How does a small helical protein hold on to a surface that is greasy in the middle and crowded with arginines around it? Oily side chains suit the middle, acidic ones suit the arginines, and a side chain of the wrong size or charge may suit neither. The target here is chorismate mutase from Saccharopolyspora, and the binder is a 70-residue minibinder. Every structure and every outcome below comes from a structure prediction model; nobody has measured any of it in the lab.

Target sequence: MRSLLLVSTIIATLASPAHTSERESLDPLLRSAAERVTTSDTVAEAKWGTGQPIDDPAREQQVLDAVARKSLELGIDPEEAKRVFRDQIEASKLVQRALHERWAAHPDERPAERPDLGEIRPIIDRLNDEILLELRDTRQLRERPACDGQLTSAFQHARTDLRLNCLHQLGLTRAIPSICTRP

Starting design, the first current lead: EEEEEESEEEEEEEELQKLVDKLFREAEKRFIKLLMNGDLDDEELEKFLRRMFRAARELLEEMEEEERRR

The two are predicted to dock like this:
């Protein structure tokens, strides 16, 4: 008797959002970009008080080199992907700088814990891989005039779904200007 | 001659990225000040974000138009 209830629950969890996200929408791409923007909070916390710089050209170049290499493997224009990822990097740095300024001015808002930077990097690497796949899967949509409307809609969905605060919305705005390409 | 055209496009894209970065660096300064002063409401945020995105897109569209003329 208990086995039948478990089967019903498992079936309900097999409904895949990937089917909807891959067909005609920028929602998965902007969701991943928004999630990446929010990881900036943890990076800022990890760096706060350690002397580690927010600008890290060597690490930034490592990210762009990996993006270019993986883009070739996926059949994506590596220069297009690097433009998108420069935006992602600058969005993250924008959020981190704003948080450090805020914490410098308001000691009672400073982070109580310092997360390990080595623990957040695999999460960011996974998001980078997701964004690359989503760039590949949306190439035709991103080249159409309808892209601007889709981008606006996806921004609003990500803002609502992730409950983005003001700083994260500014970060996401910085993260996305290279997404729509024109013919 | 194709190598010169590709080099010129790379220089133009780097200059464009610097302009976008400069635009957002100025916005960052203003955003931090508004947060510290408590002056930013939801409507002002939306207007600000729309202006920033539109300005960034206009720079990119200028580059795309120049590429099409070549």
């Amino acid at each position: 008797m208990r086995s039948l209830l478990l089967v019903s629950t498992i079936i309900a969890t097999l409904a895949s959002p990937a089917h909807t996200s891959e067909r005609e929408s920028l929602d998965p791409l902007l969701r991943s970009a928004a999630e990446r923007v929010t990881t900036s909070d943890t990076v800022a916390e990890a760096k706060w008080g350690t002397g580690q710089p927010i600008d890290d050209p060597a690490r930034e170049q490592q990210v762009l080199d990996a993006v270019a290499r993986k883009s070739l493997e996926l059949g994506i224009d590596p220069e297009e992907a690097k433009r998108v990822f420069r935006d992602q990097i600058e969005a993250s740095k924008l959020v981190q700088r704003a948080l450090h300024e805020r914490w410098a001015a308001h000691p009672d808002e400073r982070p109580a814990e310092r997360p390990d930077l080595g623990e957040i990097r695999p999460i960011i690497d996974r998001l980078n891989d997701e964004i690359l796949l989503e760039l590949r899967d949306t190439r035709q949509l991103r080249e159409r005039p309808a892209c601007d409307g889709q981008l606006t809609s996806a921004f609003q969905h990500a803002r609502t779904d992730l409950r983005l605060n003001c700083l994260h919305q500014l970060g996401l705005t910085r993260a996305i200007p290279s997404i729509c390409t024109r013919p | 001659e194709e190598e010169e055209e590709e080099s010129e496009e790379e220089e133009e894209e780097e200059e464009l990225q610097k302009l976008v970065d400069k635009l957002f660096r100025e916005a960052e300064k203003r955003f931090i000040k508004l947060l510290m002063n408590g002056d930013l409401d939801d409507e002002e945020l939306e207007k600000f974000l729309r202006r920033m995105f539109r300005a960034a897109r206009e720079l990119l569209e200028e580059m795309e138009e120049e590429e099409r003329r070549r």

On the target, Leu94, Cys166, Leu167, Leu170, Ile176 and Pro177 offer greasy surface. Arg83, Arg97, Arg102, Arg159, Arg174 and Arg182 bring positive charge, while Glu90 and Glu101 add some negative charge. The binder faces them with two helices. Each design below changes the current lead, which is replaced only when a design is predicted to bind better.

### E28D

Q: Glu28, on the binder's helix 1, forms a salt bridge with the target's Arg97 and lies against Leu94. Imagine a version of this binder that differs from the current lead only by E28D. How would its affinity for the target compare?

A: Much lower predicted affinity, so the lead stays as it is. The model finds no dependable placement for Asp28, so there are no new contacts to read. Aspartate keeps the charge but is one carbon shorter, and probably reaches Arg97 less well.

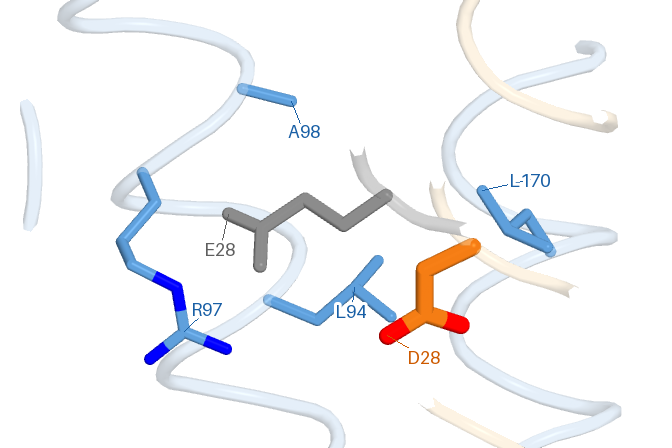
Close-up of E28D with the old side chain in gray, the new one in orange and the target's residues, including Leu94 and Arg97, in blue. Throughout, dashed lines are the polar contacts of just the one model drawn; the description keeps to bonds found in a majority of the models.

### E46Q

Q: Glu46, on helix 2 of the binder, has no lasting contact with the target. Say what E46Q does to the interaction.

A: It is predicted to tighten it, and E46Q is carried forward into a new lead. Gln46 hydrogen-bonds with the target's Gln156 and Gln169 and rests against Arg159. Elsewhere, the binder's Asp42 gains a salt bridge with Arg159, and Leu49 reaches Phe155. A neutral amide is probably a good partner for the two target glutamines.

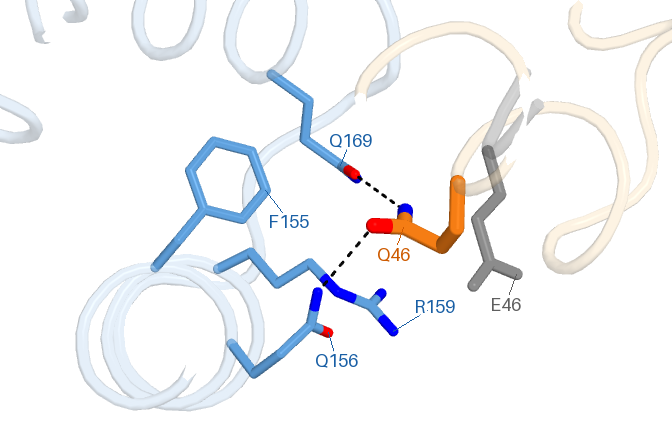
Close-up of E46Q, with the target's Phe155, Gln156, Arg159 and Gln169.

### F53R + R57K

Q: Phe53, on helix 2, lies against the target's Leu151, Ile176 and Pro177. One turn on, Arg57 pairs with Asp148 and covers Pro177, with the like charge of Arg182 nearby. True or false: F53R + R57K makes the binder a weaker binder of the target.

A: False; its predicted binding hardly shifts, and the lead is kept. Arg53 now forms the salt bridge with Asp148, hydrogen-bonds to Thr152 and still touches Leu151 and Ile176, while Lys57 hydrogen-bonds to the backbone of Cys180. The binder's Arg54 also pairs with Asp148, and its Glu64 with Arg83. The new polar contacts may make up for the lost greasy ones, though the two mutations are not separated.

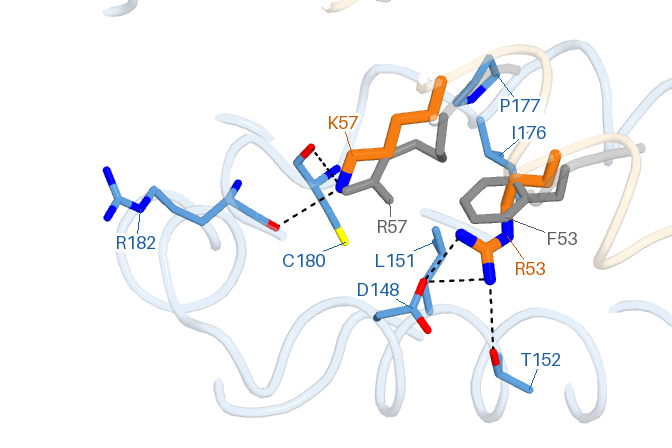
Close-up of F53R + R57K, with the target's Asp148, Leu151, Thr152, Ile176, Pro177, Cys180 and Arg182.

### D21K

Q: Asp21, on helix 1, sits near the target's Glu90, a like charge. I would like to ask, if you don't mind, whether D21K is bad news for the binding of the binder.

A: Yes, very bad news, by the model's prediction, and the lead does not change. Lys21 has no reliable position. On charge alone, lysine should suit Glu90 better than aspartate does, so the listed contacts don't explain the result. The many arginines on this face of the target may be part of it.

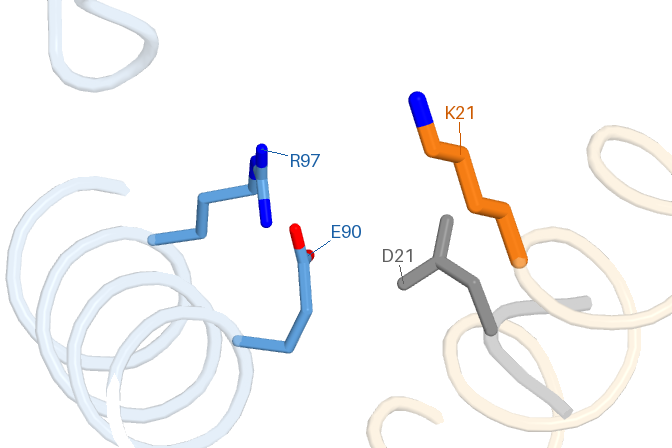
Close-up of D21K, with the target's Glu90 and Arg97.

### L49Y + R50V

Q: Leu49, on helix 2, nestles against the target's Phe155, Gln169 and Leu170. Its neighbor Arg50 has no lasting contact. What happens to binding in the L49Y + R50V variant?

A: It likely goes down, and by a lot; the lead stands. Neither new side chain is placed with any confidence. Tyrosine is bulkier and more polar than leucine, which may not suit this spot, but this design alone cannot say which mutation does the harm.

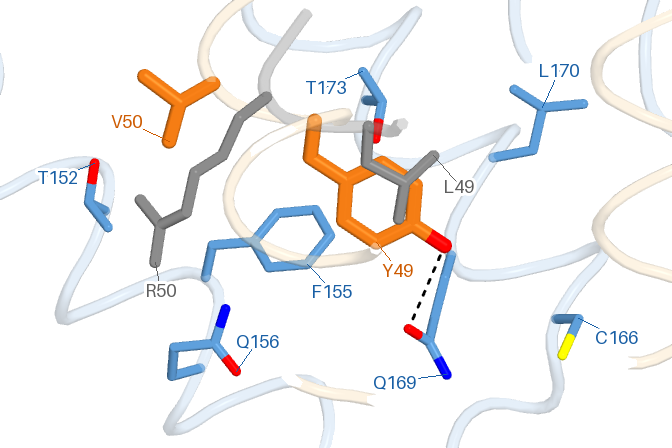
Close-up of L49Y + R50V, with the target's Thr152, Phe155, Gln156, Cys166, Gln169, Leu170 and Thr173.

### E13R + L35I

Q: Glu13, near the start of helix 1, only grazes the target's Arg83. Leu35, toward the end of that helix, makes no lasting contact. Next to the current lead, how would the affinity of E13R + L35I compare?

A: Comparable predicted affinity, so neither mutation is kept. Arg13 grazes Glu79 instead of Arg83, and Ile35 settles on Cys166. The first swaps one faint contact for another, and the second adds only a small greasy one, which may be why so little changes.

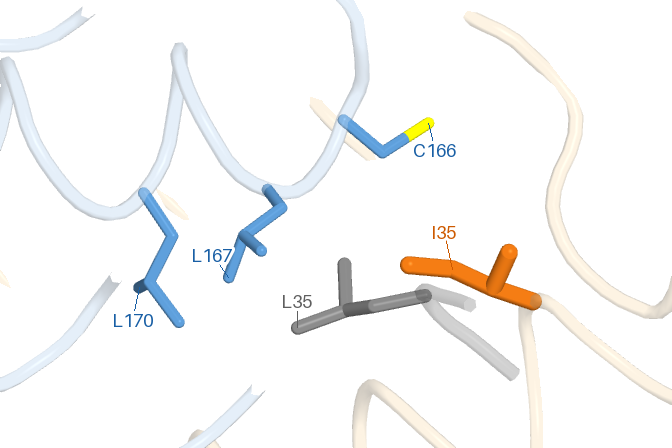
Close-up of L35I from this design, with the target's Cys166, Leu167 and Leu170.

### L35F

Q: Leu35 still has no lasting contact in the lead. Say what L35F does to the interaction with the target.

A: Nothing notable; the interaction is predicted to hold, and Leu35 stays. Phe35 comes only lightly near Arg102, while Gln46 loses its contact with Arg159 and Leu49 loses Phe155. The larger ring seems to find little greasy surface of its own.

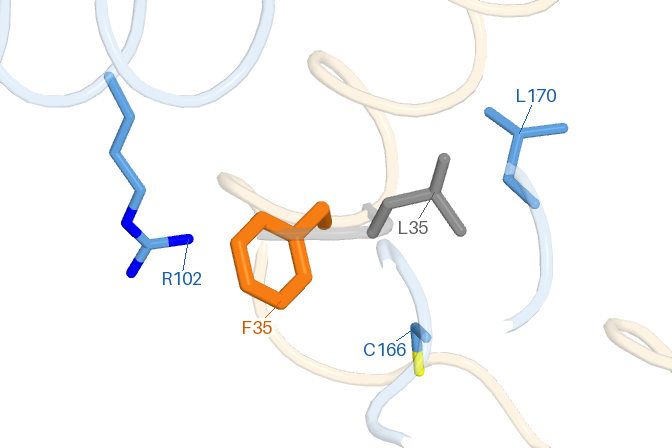
Close-up of L35F, with the target's Arg102, Cys166 and Leu170.

### L35V

Q: Here the same idle Leu35 becomes a smaller, branched side chain. True or false: L35V makes the binder a weaker binder of the target.

A: False; the predicted binding is about the same, and the lead is unchanged. Val35 rests on Cys166, as isoleucine did. One small greasy contact is probably too little to matter here.

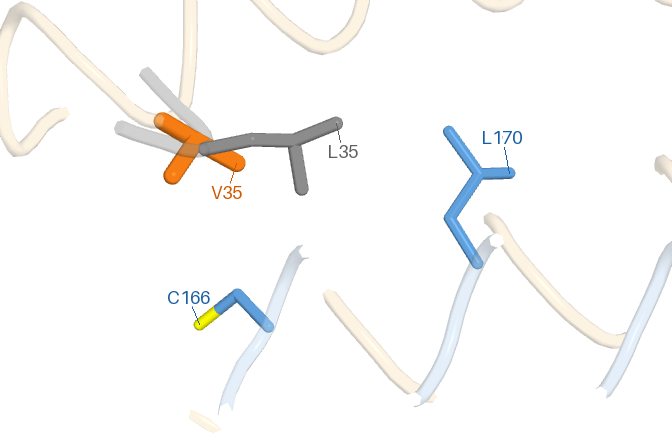
Close-up of L35V, with the target's Cys166 and Leu170.

### L49F

Q: Leu49 touches the target's Phe155, Gln169 and Leu170. May I ask whether L49F, on its own, is bad news for the binding of the binder?

A: Yes, it is predicted to be bad news, and Leu49 remains in the lead. Phe49 keeps Gln169 and Leu170 but loses Phe155. Both side chains are greasy, so size and shape are the likelier trouble: the flat ring may fit less well than the compact leucine.

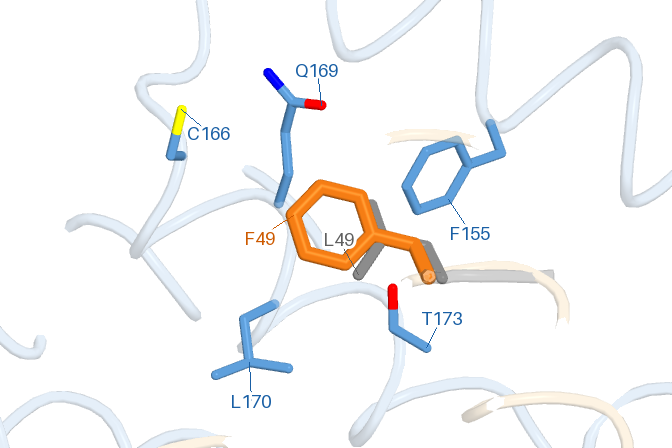
Close-up of L49F, with the target's Phe155, Cys166, Gln169, Leu170 and Thr173.

### E13D

Q: Glu13 only grazes the target's Arg83. What happens to binding in the E13D variant?

A: It likely stays put, and the lead is kept. The shorter Asp13 has no lasting contact, while the binder's Met36 picks up His106. Little was held at position 13, so little seems to be lost.

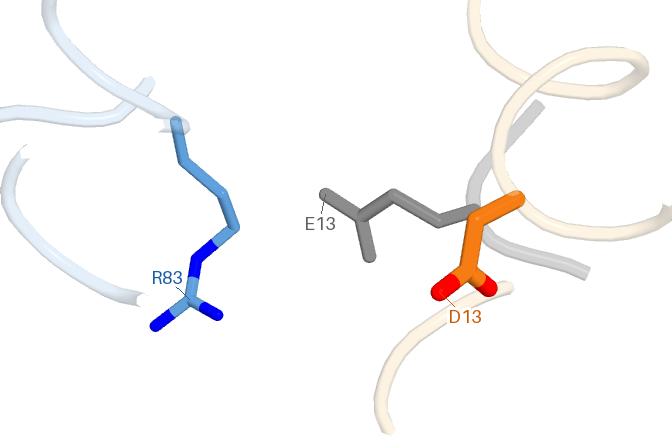
Close-up of E13D, with the target's Arg83.

### Q46Y + R57Q

Q: Gln46 hydrogen-bonds with the target's Gln156 and Gln169 and touches Arg159. Arg57 pairs with Asp148 and covers Pro177. How would the affinity of a binder carrying Q46Y + R57Q compare with that of the current lead?

A: Far lower, by prediction, so neither mutation is carried forward. The model has no trustworthy position for either new residue. Tyrosine lacks glutamine's amide and glutamine lacks arginine's charge, so either swap could hurt, and the design does not tell them apart.

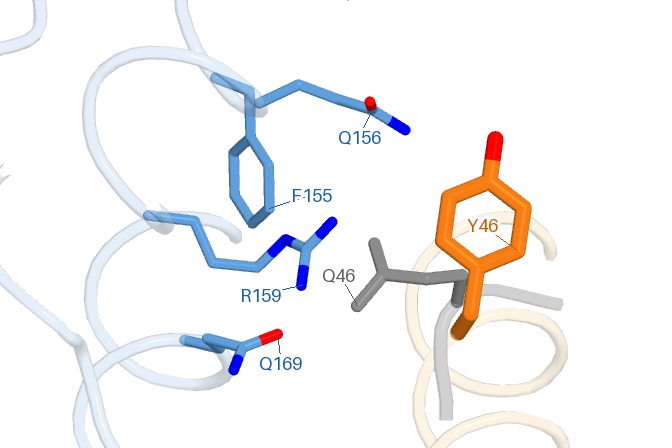
Close-up of Q46Y from this design, with the target's Phe155, Gln156, Arg159 and Gln169.

### F24R

Q: Phe24, on helix 1, is buried against the target's Leu94, Leu170, Thr173 and Arg174. Say what F24R does to the interaction.

A: It is predicted to loosen it, and Phe24 stays in the lead. Arg24 keeps no lasting contact. Gln17 also loses Arg86, though Leu49 gains Thr173. The likely reason is that a charged side chain is a poor match for greasy Leu94 and Leu170, and is repelled by Arg174.

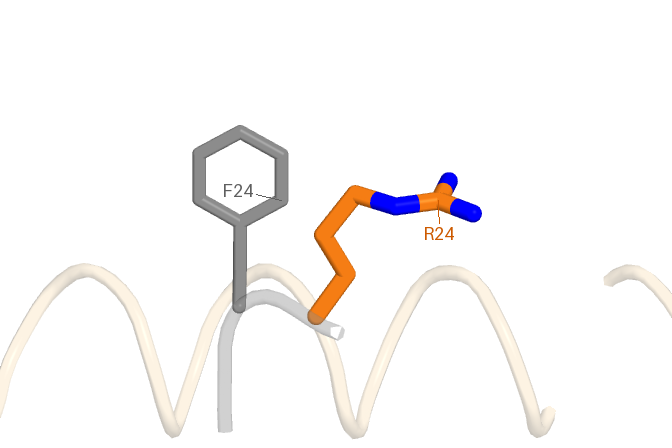
Close-up of F24R, with the old binder laid onto the new pose; no target residue is close enough to be drawn.

### F53L

Q: Phe53 covers the target's Leu151, Ile176 and Pro177. True or false: F53L makes the binder a weaker binder of the target.

A: False; predicted binding barely moves, and the lead keeps Phe53. Leu53 still covers Ile176 and Pro177 but lets go of Leu151, while Leu49 gains Thr173. Leucine is smaller but just as greasy, which is probably enough here.

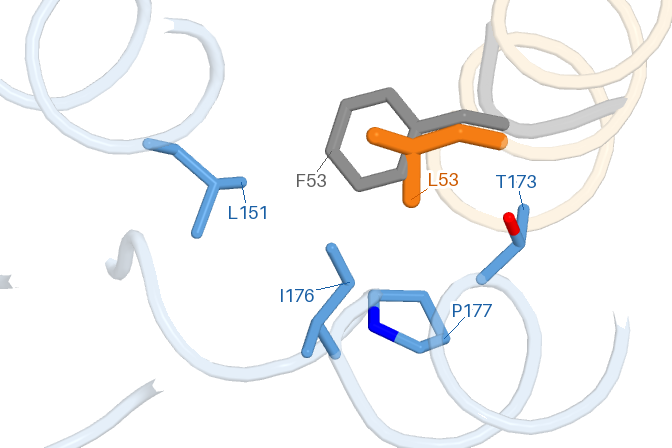
Close-up of F53L, with the target's Leu151, Thr173, Ile176 and Pro177.

### R25E + L45W

Q: Arg25, on helix 1, lies along the target's Arg97 despite their like charges. Leu45, on helix 2, touches Cys166. Is R25E + L45W, if you don't mind my asking, bad news for the binding of the binder?

A: No, it is predicted to be good news, and both mutations join the lead. Glu25 makes only slight contact with Arg97. Trp45 covers Cys166 and Leu170 and hydrogen-bonds to the backbone of Cys166. Around it, Ala27 gains Leu170, Leu35 gains Arg102 and Leu40 gains Cys166, while Asp42 and Gln46 lose Arg159 and Leu49 loses Phe155. Removing a like charge and adding a large aromatic could both help; their shares are unknown.

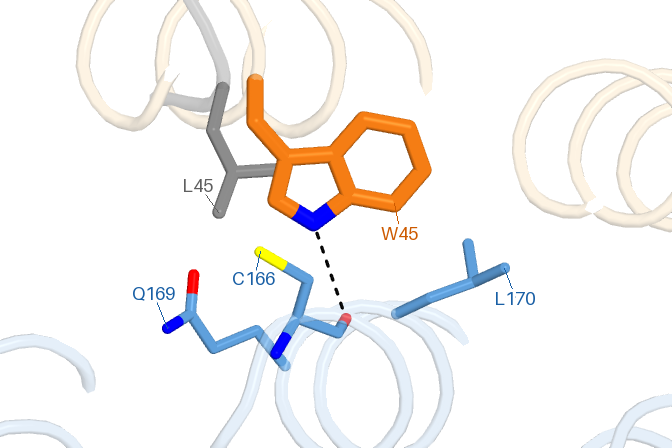
Close-up of L45W from this design, with the target's Cys166, Gln169 and Leu170.

### Q17T + Q46M

Q: Gln17, on helix 1, lies against the target's Arg86, and Gln46 hydrogen-bonds with Gln156 and Gln169. What happens to binding in the Q17T + Q46M variant?

A: It likely goes down, and the lead is unchanged. Thr17 has no lasting contact, and Met46 trades its hydrogen bonds for Phe155. Trp45 now hydrogen-bonds to Gln169 rather than to the backbone of Cys166. Glu28 gains Ala98, and Ile32 loses Glu101. Methionine cannot replace the amide's hydrogen bonds, a likely cost, but the shorter Thr17 may share the blame.

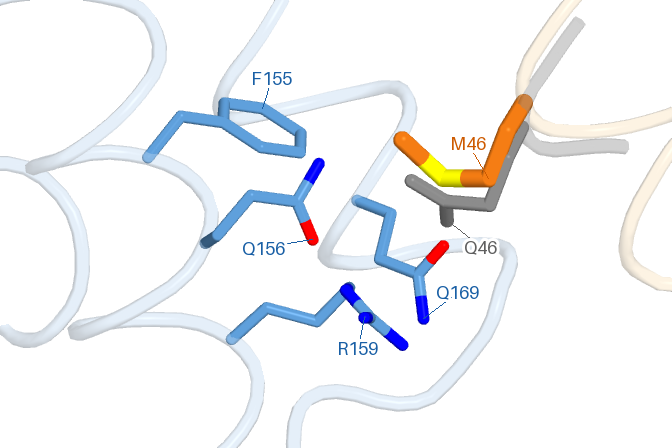
Close-up of Q46M from this design, with the target's Phe155, Gln156, Arg159 and Gln169.

### F31Y

Q: Phe31, in the middle of helix 1, sits on the target's Cys166 and Leu167. Would a binder that differs from the current lead only by F31Y have higher, lower or similar affinity?

A: Higher, by prediction, and F31Y is carried into the lead. Tyr31 keeps Cys166 and Leu167, adds Ala98 and Arg102, and hydrogen-bonds to Arg102. Gln46 gives up its hydrogen bonds with Gln156 and Gln169 and leans on Arg159 instead. Tyrosine keeps the aromatic ring and adds a hydroxyl, which probably suits a spot both greasy and polar.

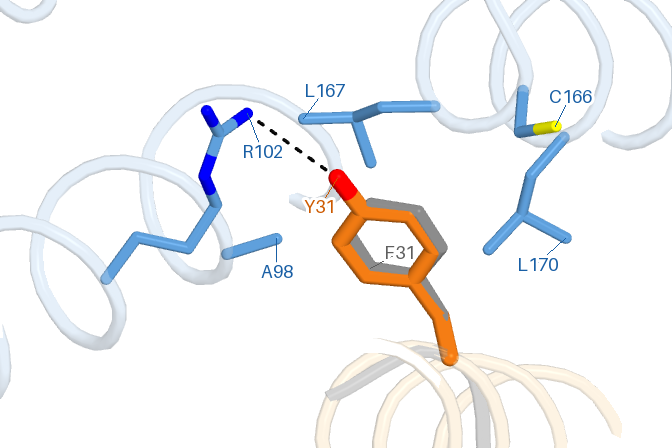
Close-up of F31Y, with the target's Ala98, Arg102, Cys166, Leu167 and Leu170.

### Y31T + L49H

Q: Tyr31 now touches the target's Ala98, Arg102, Cys166 and Leu167, with a hydrogen bond to Arg102. Leu49 covers Gln169 and Leu170. Say what Y31T + L49H does to the interaction.

A: It is predicted to loosen it severely, and the lead stands. Neither Thr31 nor His49 can be placed reliably. Threonine has no ring and histidine is more polar than leucine, so greasy contact is probably lost at both sites, in shares this design cannot settle.

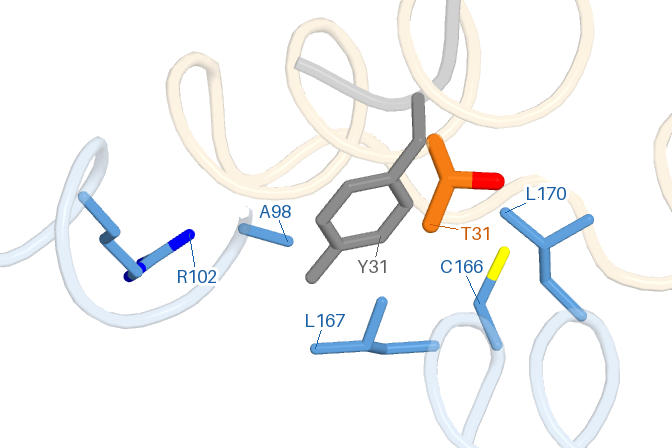
Close-up of Y31T from this design, with the target's Ala98, Arg102, Cys166, Leu167 and Leu170.

### The best design

The overall best is the lead after F31Y. It carries E46Q, R25E, L45W and F31Y, and is predicted to bind far better than the starting design.

Final design: EEEEEESEEEEEEEELQKLVDKLFEEAEKRYIKLLMNGDLDDEEWQKFLRRMFRAARELLEEMEEEERRR

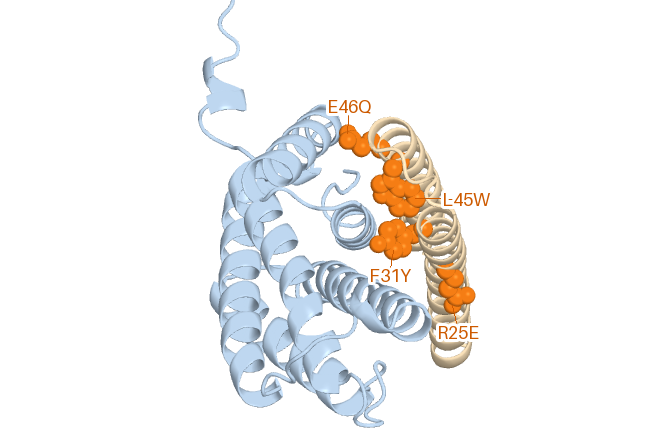
The whole final complex, with the target in pale blue, the binder in pale orange and the side chains that differ from the start as orange spheres.

### What this site wants

The predictions favor a greasy core with polar groups placed around it. On helix 1, position 24 wants a greasy aromatic against the target's Leu94 and Leu170, and arginine is a poor choice there. Position 31 favors tyrosine, which covers Cys166 and Leu167 while bonding to Arg102. On helix 2, position 49 favors leucine: phenylalanine alone is predicted to be worse, and tyrosine and histidine each fail in company with another mutation. Tryptophan at 45 looks promising over Cys166 and Leu170, though it was tried only together with R25E.

Charge needs care. Glutamate at 28 suits the target's Arg97, and even aspartate is predicted to be costly. Aspartate at 21 is best left alone; lysine fares badly there for reasons the contacts leave unclear. At 46, glutamine is favored over glutamate, while tyrosine and methionine did poorly in designs that each carried a second mutation.

Other positions are forgiving. Position 53 accepts leucine, and also arginine when paired with R57K. Changes at 13 and 35 hardly matter in these predictions, so effort is better spent on the core than on its loosely held edges.